# Reading a minibinder's interface with a RelE/ParE family toxin

The target is a type II toxin-antitoxin system RelE/ParE family toxin from Flavobacteriaceae, possibly one domain of it: MEINFTTSANISFEDEIEFILRKWNLDEVEKFMNLVDDFVNNLSKNPYLGKKSNKRAIRVFVISKQTTVIYKVFDDINRIDVLYFWNNKRNPKDLKKYII

The starting design is an 80-residue minibinder: MPTTKEEIAEFIVNFLRGKGFGAAVEKADDGLYRLFIDLNNPEATSGLYPLTEEEFRSLLSPAIQGALRRLLRIAAELDQ

Predicted complex (target, then binder):
């Protein structure tokens, strides 16, 4: 299944990279890059890895203690859109605007 | 101690060499950092060429693209 990063996913991912670099170091950045690569590869093989949300076709997957991925499955065109990389330390009430 | 622009450049080069690419990161006259690559030889130190945006998108996963793009931007900001 084809994987596409939306503009908001690209920006939020880059923000997570910068957050990790500032809080820790480049070794942790590399680990995170590999985690996301592994997730994208697994997602292309199994689009339903994440949990359902209240919004149709939108799923969430906790990729690390730090980060949750929000994505949408378009079965009819065999495509997955990665929508957002959520920082798990943020107020969970703010997550609702991405999944409701 | 904060990460330096030299450490970021070295990280990018080593990461790409681990993927099988020769690589260098250089500061351009406009203050931006650019990535130079050899597609076949991780040991290459000469004959590297600038990666086009299309090559960047086609050769690298979205996660790698995003990480490298932001890290290059941070290196440029540390130079300011």
């Amino acid at each position: 299944m084809e994987i596409n990063f939306t503009t908001s996913a690209n920006i939020s991912f880059e923000d997570e990279i910068e957050f990790i670099l500032r809080k820790w170091n480049l070794d942790e950045v590399e680990k995170f890059m590999n985690l996301v690569d592994d997730f994208v590869n697994n997602l292309s093989k199994n689009p339903y890895l994440g949990k359902k949300s209240n919004k149709r076709a939108i799923r969430v997957f906790v990729i690390s203690k730090q980060t949750t991925v929000i994505y949408k499955v378009f079965d009819d065109i065999n495509r997955i859109d990665v929508l957002y990389f959520w920082n798990n330390k943020r107020n969970p009430k703010d997550l609702k605007k991405y999944i409701i | 101690m904060p990460t330096t622009k030299e450490e970021i450049a070295e990280f990018i080069v080593n990461f790409l060499r681990g993927k099988g690419f020769g690589a260098a990161v250089e500061k351009a006259d406009d203050g931006l950092y650019r990535l130079f690559i050899d597609l076949n030889n991780p040991e290459a130190t000469s004959g590297l060429y600038p990666l086009t945006e299309e090559e960047f998108r086609s050769l690298l996963s979205p996660a790698i693209q995003g990480a490298l793009r932001r890290l290059l931007r941070i290196a440029a900001e540390l130079d300011q």

The site on the target is mostly helical. It includes nonpolar side chains (Phe13, Ile17, Leu21, Leu26, Val29, Met33, Val36 and, on a strand, Phe5), an acidic cluster (Glu14, Asp15, Glu18), and the charged Arg22, Glu30 and Asp37. The binder meets it with helices 1 and 3 and two loops.

All structures and binding effects here come from a computer model's assessment of the interface, and none is measured. Each variant is built from and compared with the reference, the best design so far.

## Helix 3 and the amino terminus

What does I64T do in helix 3, where the binder's Ile64 packs against the target's Asp37? The modelled interface improves, and this variant becomes the reference. Thr64 only grazes the target's Met33 and Asp37. A smaller, more polar side chain is probably an easier neighbor for a carboxylate.

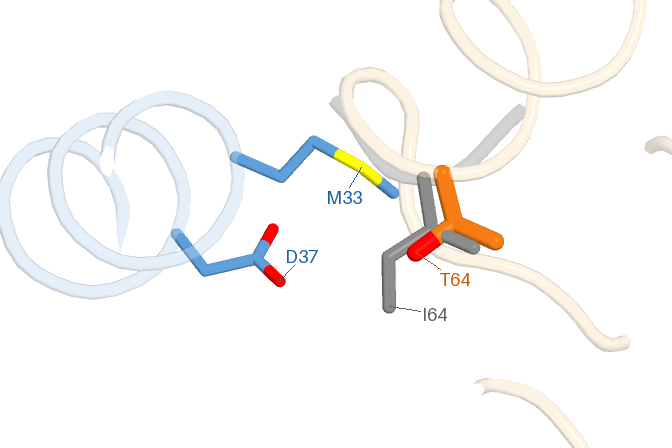
I64T beside the target's Met33 and Asp37, with the old side chain gray, the new one orange and target residues blue. Here and below, any dashes link polar atoms that lie close in one sampled model; some don't hold up in repeat predictions, and the text doesn't count them.

The binder's Met1, in the opening loop, lies against the target's Leu21 and Arg22. Does M1L make a difference? The variant scores level with the reference and is not kept. Leu1 touches the same residues, so either nonpolar chain appears to serve.

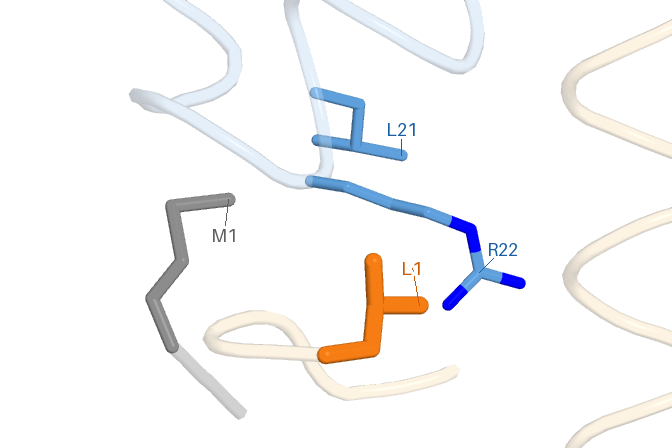
M1L near the target's Leu21 and Arg22, with the old binder laid onto the new pose.

Arg70 in helix 3 forms salt bridges with the target's Glu14, Asp15 and Glu18 and hydrogen-bonds to the Glu14 backbone. How does R70L fare? The modelled interface deteriorates. Leu70 packs against the target's Glu14, Ile17 and Glu18 but cannot pair with their charges or donate the hydrogen bond. The binder's Arg73 picks up a salt bridge to Glu14, apparently too little compensation.

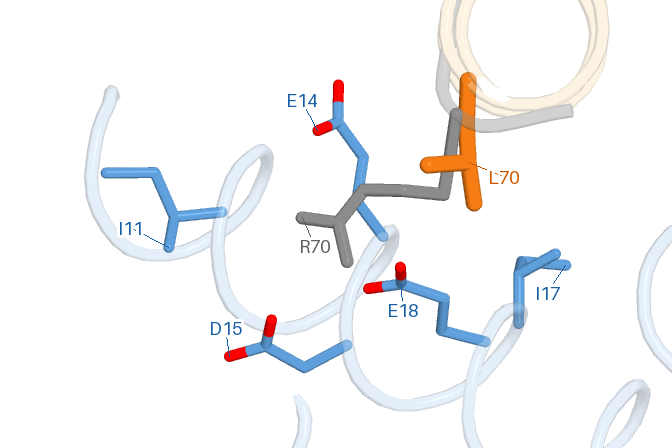
R70L among the target's Glu14, Asp15, Ile17 and Glu18.

## Around the target's Met33 and Leu21

What comes of combining F15V, T64H and G66F? In the reference, Phe15 of helix 1 rests on the target's Glu30 and Met33, while Thr64 skims Met33 and Asp37, and Gly66 skims Phe13 and Glu14. The outcome is essentially unchanged, and none is kept. Val15 has no steady target contact, His64 packs on Met33 and hydrogen-bonds to Asp37, and Phe66 reaches the target's Phe5, Asn10 and Phe13. Gains and losses may cancel, but they cannot be separated here.

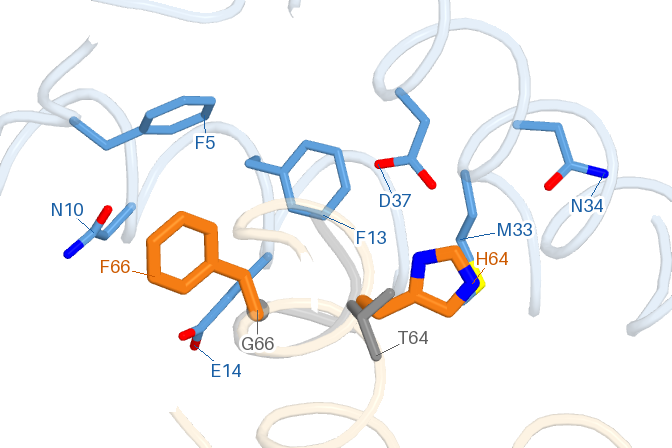
G66F and T64H with target residues including Phe5, Asn10, Phe13, Met33 and Asp37.

Phe11 in helix 1 packs against the target's Leu26, Glu30 and Met33. What is the effect of F11L? It scores far below the reference. Leu11 touches the same target residues, although the binder's Phe15 loses Glu30 and its Ala67 loses Ile17. The broad ring probably fills this space, and positions the neighboring side chains, in a way leucine cannot.

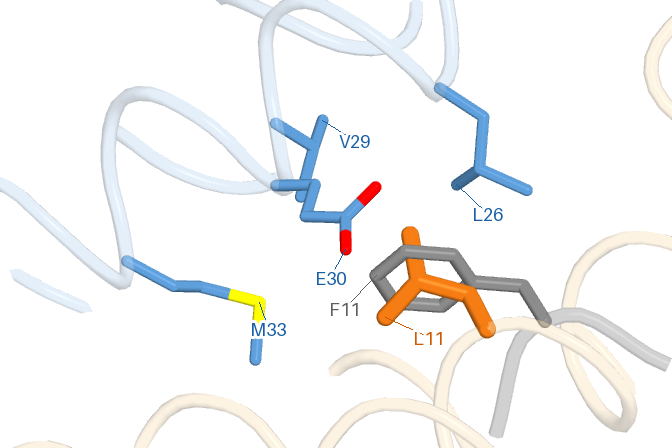
F11L facing the target's Leu26, Val29, Glu30 and Met33.

What happens with I74Y, given that Ile74 in helix 3 sits on the target's Glu18 and Leu21? The modelled interface holds steady, and isoleucine stays. Tyr74 keeps both contacts and extends to the target's Arg22. There seems to be room for a ring, though the added reach brings no clear benefit.

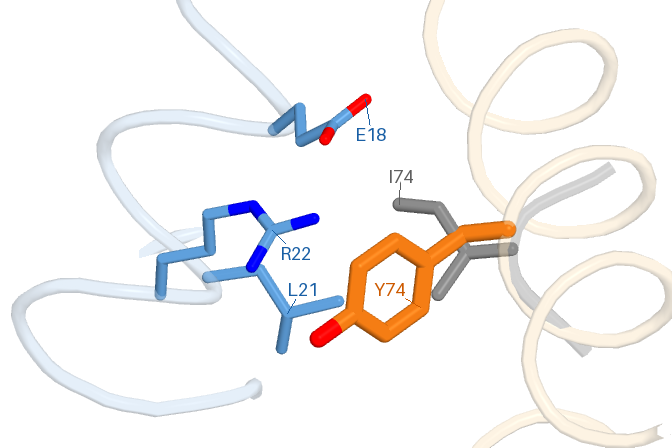
I74Y alongside the target's Glu18, Leu21 and Arg22.

How do M1L, F15H and S46E perform together? The binder's Met1 touches the target's Leu21 and Arg22, Phe15 touches Glu30 and Met33, and Ser46, in a loop, has no steady target contact. This variant scores above the reference and replaces it, carrying all three substitutions forward.

His15 still packs on Met33 and now hydrogen-bonds to Glu30, Leu1 keeps the methionine's contacts, and Glu46 makes none. A polar ring beside a carboxylate is a plausible explanation, especially as M1L alone was neutral, but F15H is not tested in isolation.

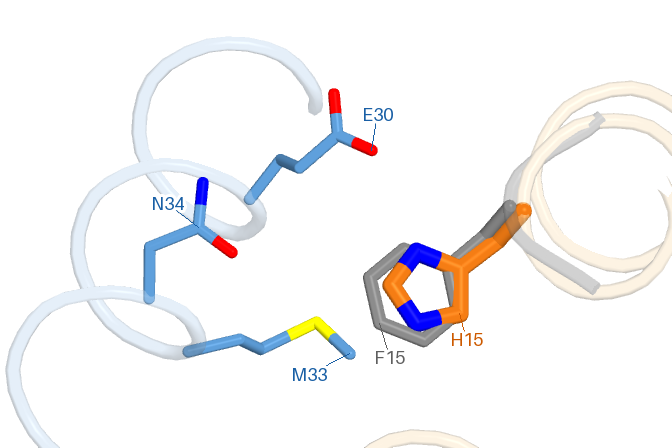
F15H next to the target's Glu30, Met33 and Asn34.

Returning to the binder's Ile74, which covers the target's Glu18 and Leu21, what does I74N do? The modelled interface deteriorates sharply. Asn74 retains only Leu21, the pose shifts, and the binder's Leu1 comes away from Leu21 and Arg22. Since isoleucine and tyrosine both suit this position, it likely needs a sizeable nonpolar surface.

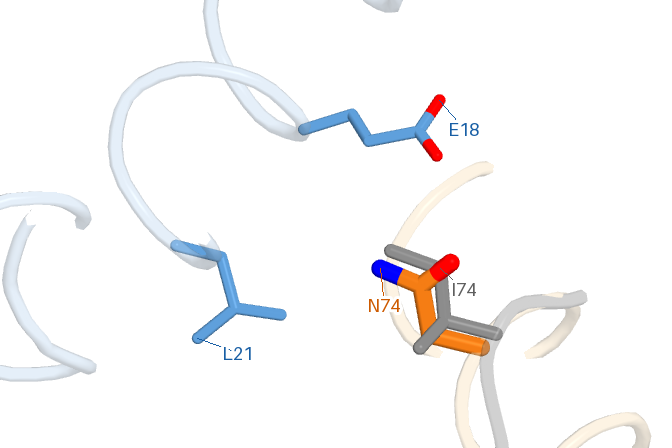
I74N with the target's Glu18 and Leu21.

Consider A63G, R70I and I74T, all in helix 3. Ala63 nestles against the target's Phe13, Met33 and Val36, Arg70 pairs with the acidic cluster, and Ile74 contacts Glu18 and Leu21. Where does the combination land? It falls far below the reference.

Gly63 trades its packing for a backbone hydrogen bond to the target's Asp37, Ile70 packs without salt bridges, and Thr74 keeps only Leu21. The losses at 70 and 74 echo the earlier single substitutions, though no one change can be assigned the blame.

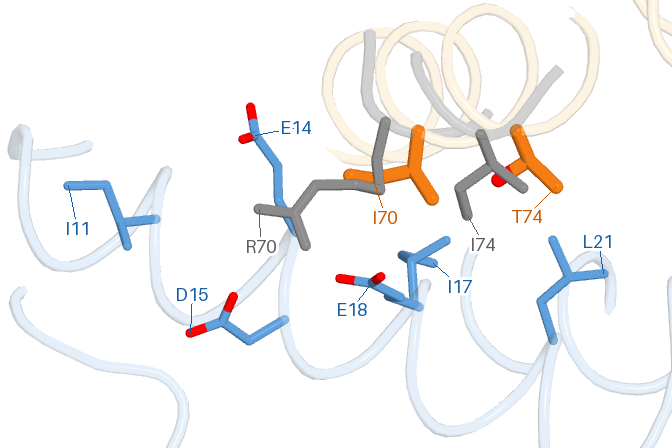
R70I and I74T along the target's Glu14, Asp15, Ile17, Glu18 and Leu21.

What about L1V, F11L and E77R together? The binder's Leu1 lies on the target's Leu21 and Arg22, Phe11 spans Leu26, Glu30 and Met33, and Glu77 in helix 3 sits near the like-charged Glu18. The variant scores well below the reference. Val1 loses steady contact, Leu11 holds only Leu26, and Arg77 forms a salt bridge with Glu18 while approaching the target's positive Arg22. F11L, costly by itself, is the likeliest contributor.

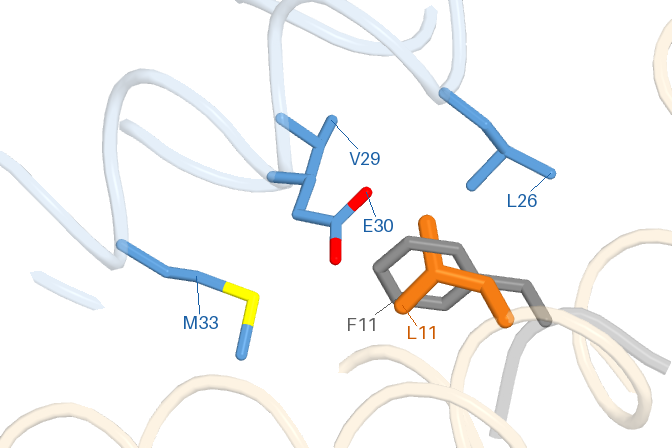
F11L shown with the target's Leu26, Val29, Glu30 and Met33.

## Along helix 3

The binder's Ala67 packs against the target's Ile17 and Met33. How does A67V compare? It roughly ties with the reference, which keeps alanine. Val67 adds the target's Phe13 and Val29, but the binder's Phe11 loses Met33, Leu71 loses Ile17, and His15 loses its bond to Glu30. The extra bulk may take over contacts at its neighbors' expense.

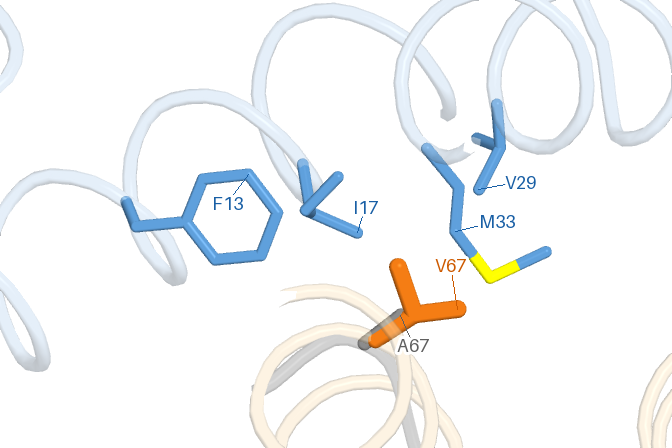
A67V amid the target's Phe13, Ile17, Val29 and Met33.

In the reference, the binder's Arg69 only brushes the target's Glu14. What follows from R69T? The modelled interface is about the same, and the substitution is set aside. Thr69 packs against Glu14. The arginine's charge seems to matter little here, in contrast to the well-engaged Arg70 next door.

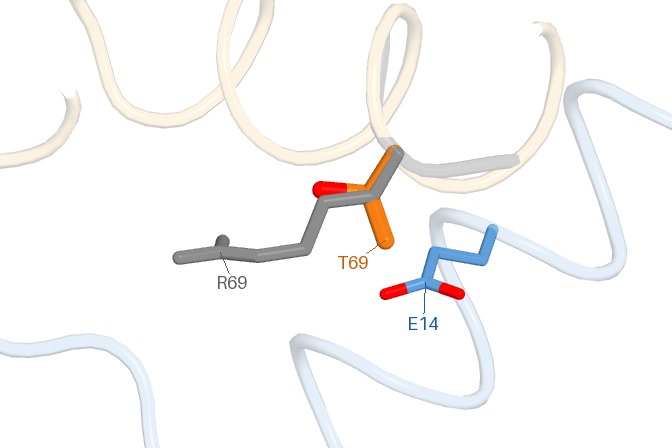
R69T beside the target's Glu14.

What does A63L do where the binder's alanine meets the target's Phe13, Met33 and Val36? The modelled interface deteriorates markedly. Leu63 keeps Phe13 but otherwise turns to the target's Phe5 and Phe85. The binder's Ser61 loses its hydrogen bond to Asp37, and His15 loses both Glu30 and Met33. Leucine is probably too large to let the helix sit as closely as before.

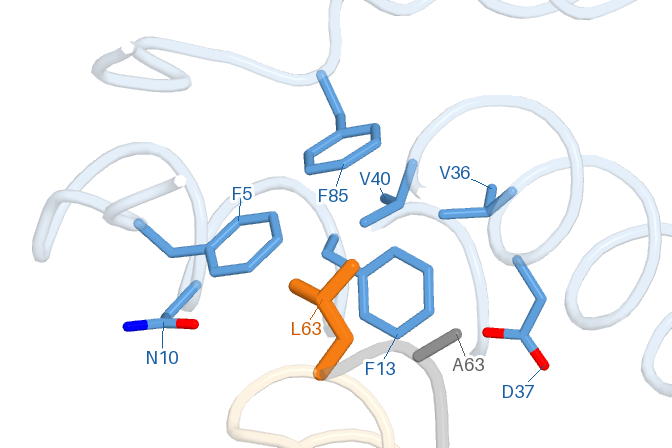
A63L among target residues including Phe5, Phe13, Val36, Asp37 and Phe85.

The binder's Glu77 lies close to another negative charge, the target's Glu18. How does E77R fare alone? It scores on a par with the reference and is not adopted. Arg77 gains a salt bridge to Glu18 but comes near the target's Arg22, while the binder's Leu1 loses its contacts. With both charges nearby, reversing the sign may simply exchange one repulsion for another.

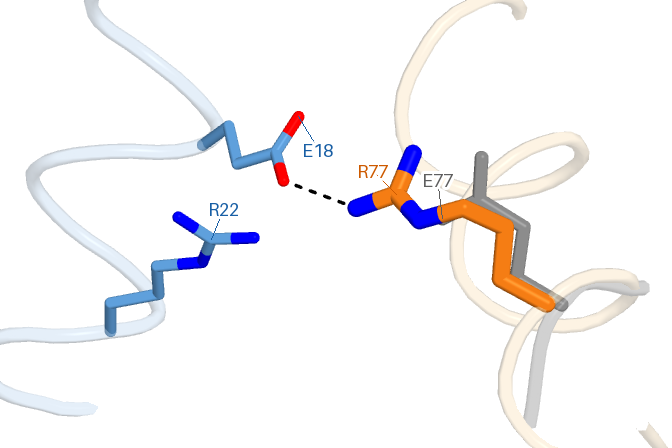
E77R with the target's Glu18 and Arg22.

Pro62, at the start of helix 3, packs against the target's Phe5. What is the result of P62L? The variant scores far below the reference. The model cannot place it on the target with confidence, so no new contacts can be read. Proline's rigid ring may both shape the start of the helix and fit the aromatic side chain.

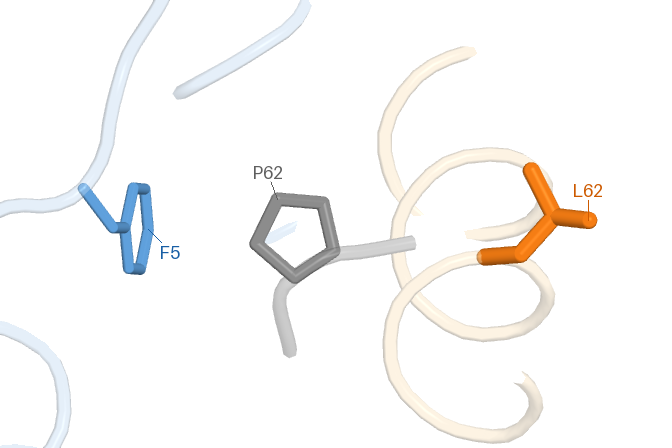
P62L near the target's Phe5, with the variant laid onto the earlier design's pose.

## Helix 1 and positions away from the target

How does F11Q affect the patch where the binder's Phe11 meets the target's Leu26, Glu30 and Met33? The modelled interface deteriorates severely, and no reliable binding arrangement emerges. Glutamine offers a polar amide to a largely greasy surface. Together with F11L, this suggests that the ring's size and shape matter along with its nonpolar character.

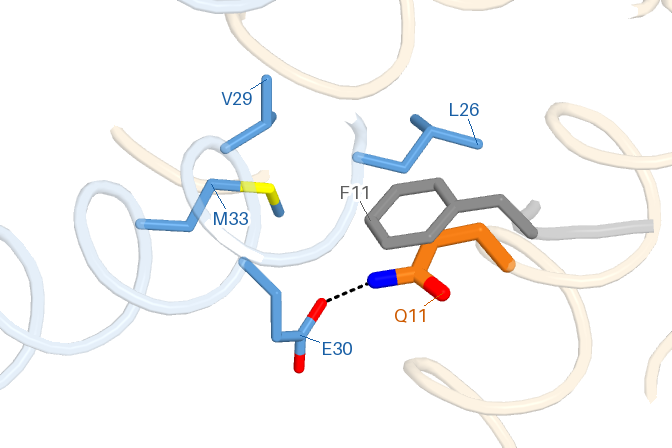
F11Q with the target's Leu26, Val29, Glu30 and Met33.

The binder's loop residue Glu46 has no steady contact with the target. What does E46D change? The outcome hardly moves, and glutamate remains. Asp46 also stays clear of the target and carries the same charge, which fits the lack of effect.

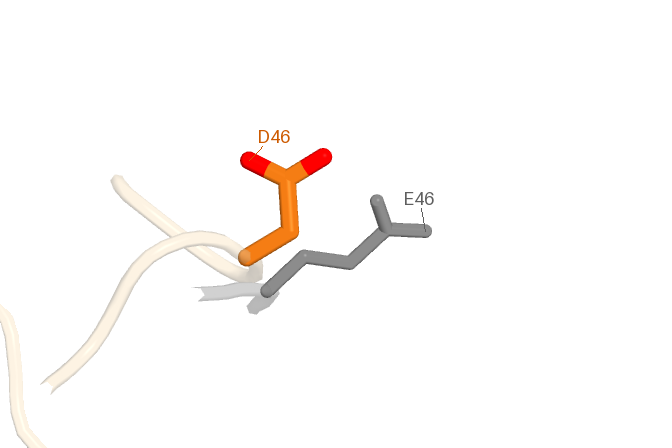
E46D, with no target residue close enough to be drawn.

Ala75 in helix 3 likewise makes no steady target contact. What comes of A75M? The modelled interface improves, and the variant becomes the reference. Met75 does not engage the target either. Meanwhile, the binder's His15 and Arg70 lose their hydrogen bonds to Glu30 and the Glu14 backbone, and Ile74 loses Leu21. The contacts do not explain this gain, although altered packing within the binder is one possibility.

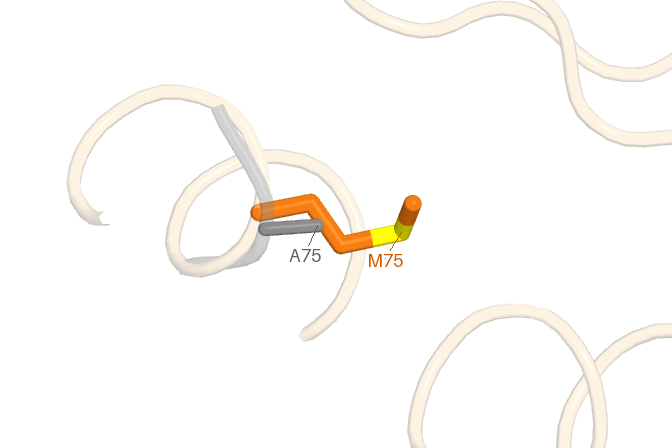
A75M, with no target residue near enough to be shown.

## What the target asks of a binder

The best design overall carries M1L, F15H, S46E, I64T and A75M. It scores far above the starting design, and its interface is predicted with confidence.

Its sequence is: LPTTKEEIAEFIVNHLRGKGFGAAVEKADDGLYRLFIDLNNPEATEGLYPLTEEEFRSLLSPATQGALRRLLRIMAELDQ

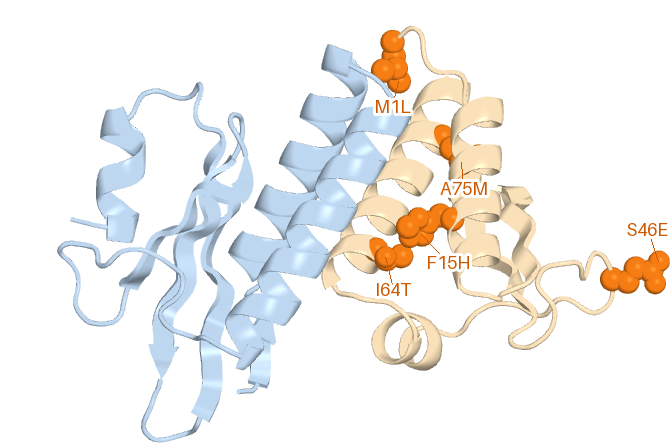
The whole final complex, with the target pale blue, the binder pale orange and side chains that differ from the start as orange spheres.

The predictions favor a closely fitted nonpolar center. On the binder, that means phenylalanine at 11 against the target's Leu26 and Met33, proline at 62 against Phe5, and alanine at 63 against Phe13, Met33 and Val36. Binder position 67 accepts alanine or valine, and 74 suits a substantial side chain, isoleucine or tyrosine, near the target's Glu18 and Leu21.

Beside the target's acidic residues, the predictions favor charged or polar partners: Arg70 for Glu14, Asp15 and Glu18, and threonine over isoleucine at 64 near Asp37, which the binder's Ser61 also hydrogen-bonds. His15 near the target's Glu30 has support only as part of a combination, and Met75 helps for reasons that remain unclear. The single substitutions tried at binder positions 1, 46, 69 and 77 make little difference.

The changes to avoid, according to the model, are leucine or glutamine at binder position 11, leucine at 62 or 63, a nonpolar replacement for Arg70, and a small polar residue at 74. Reaching more target residues does not in itself improve the predicted binding.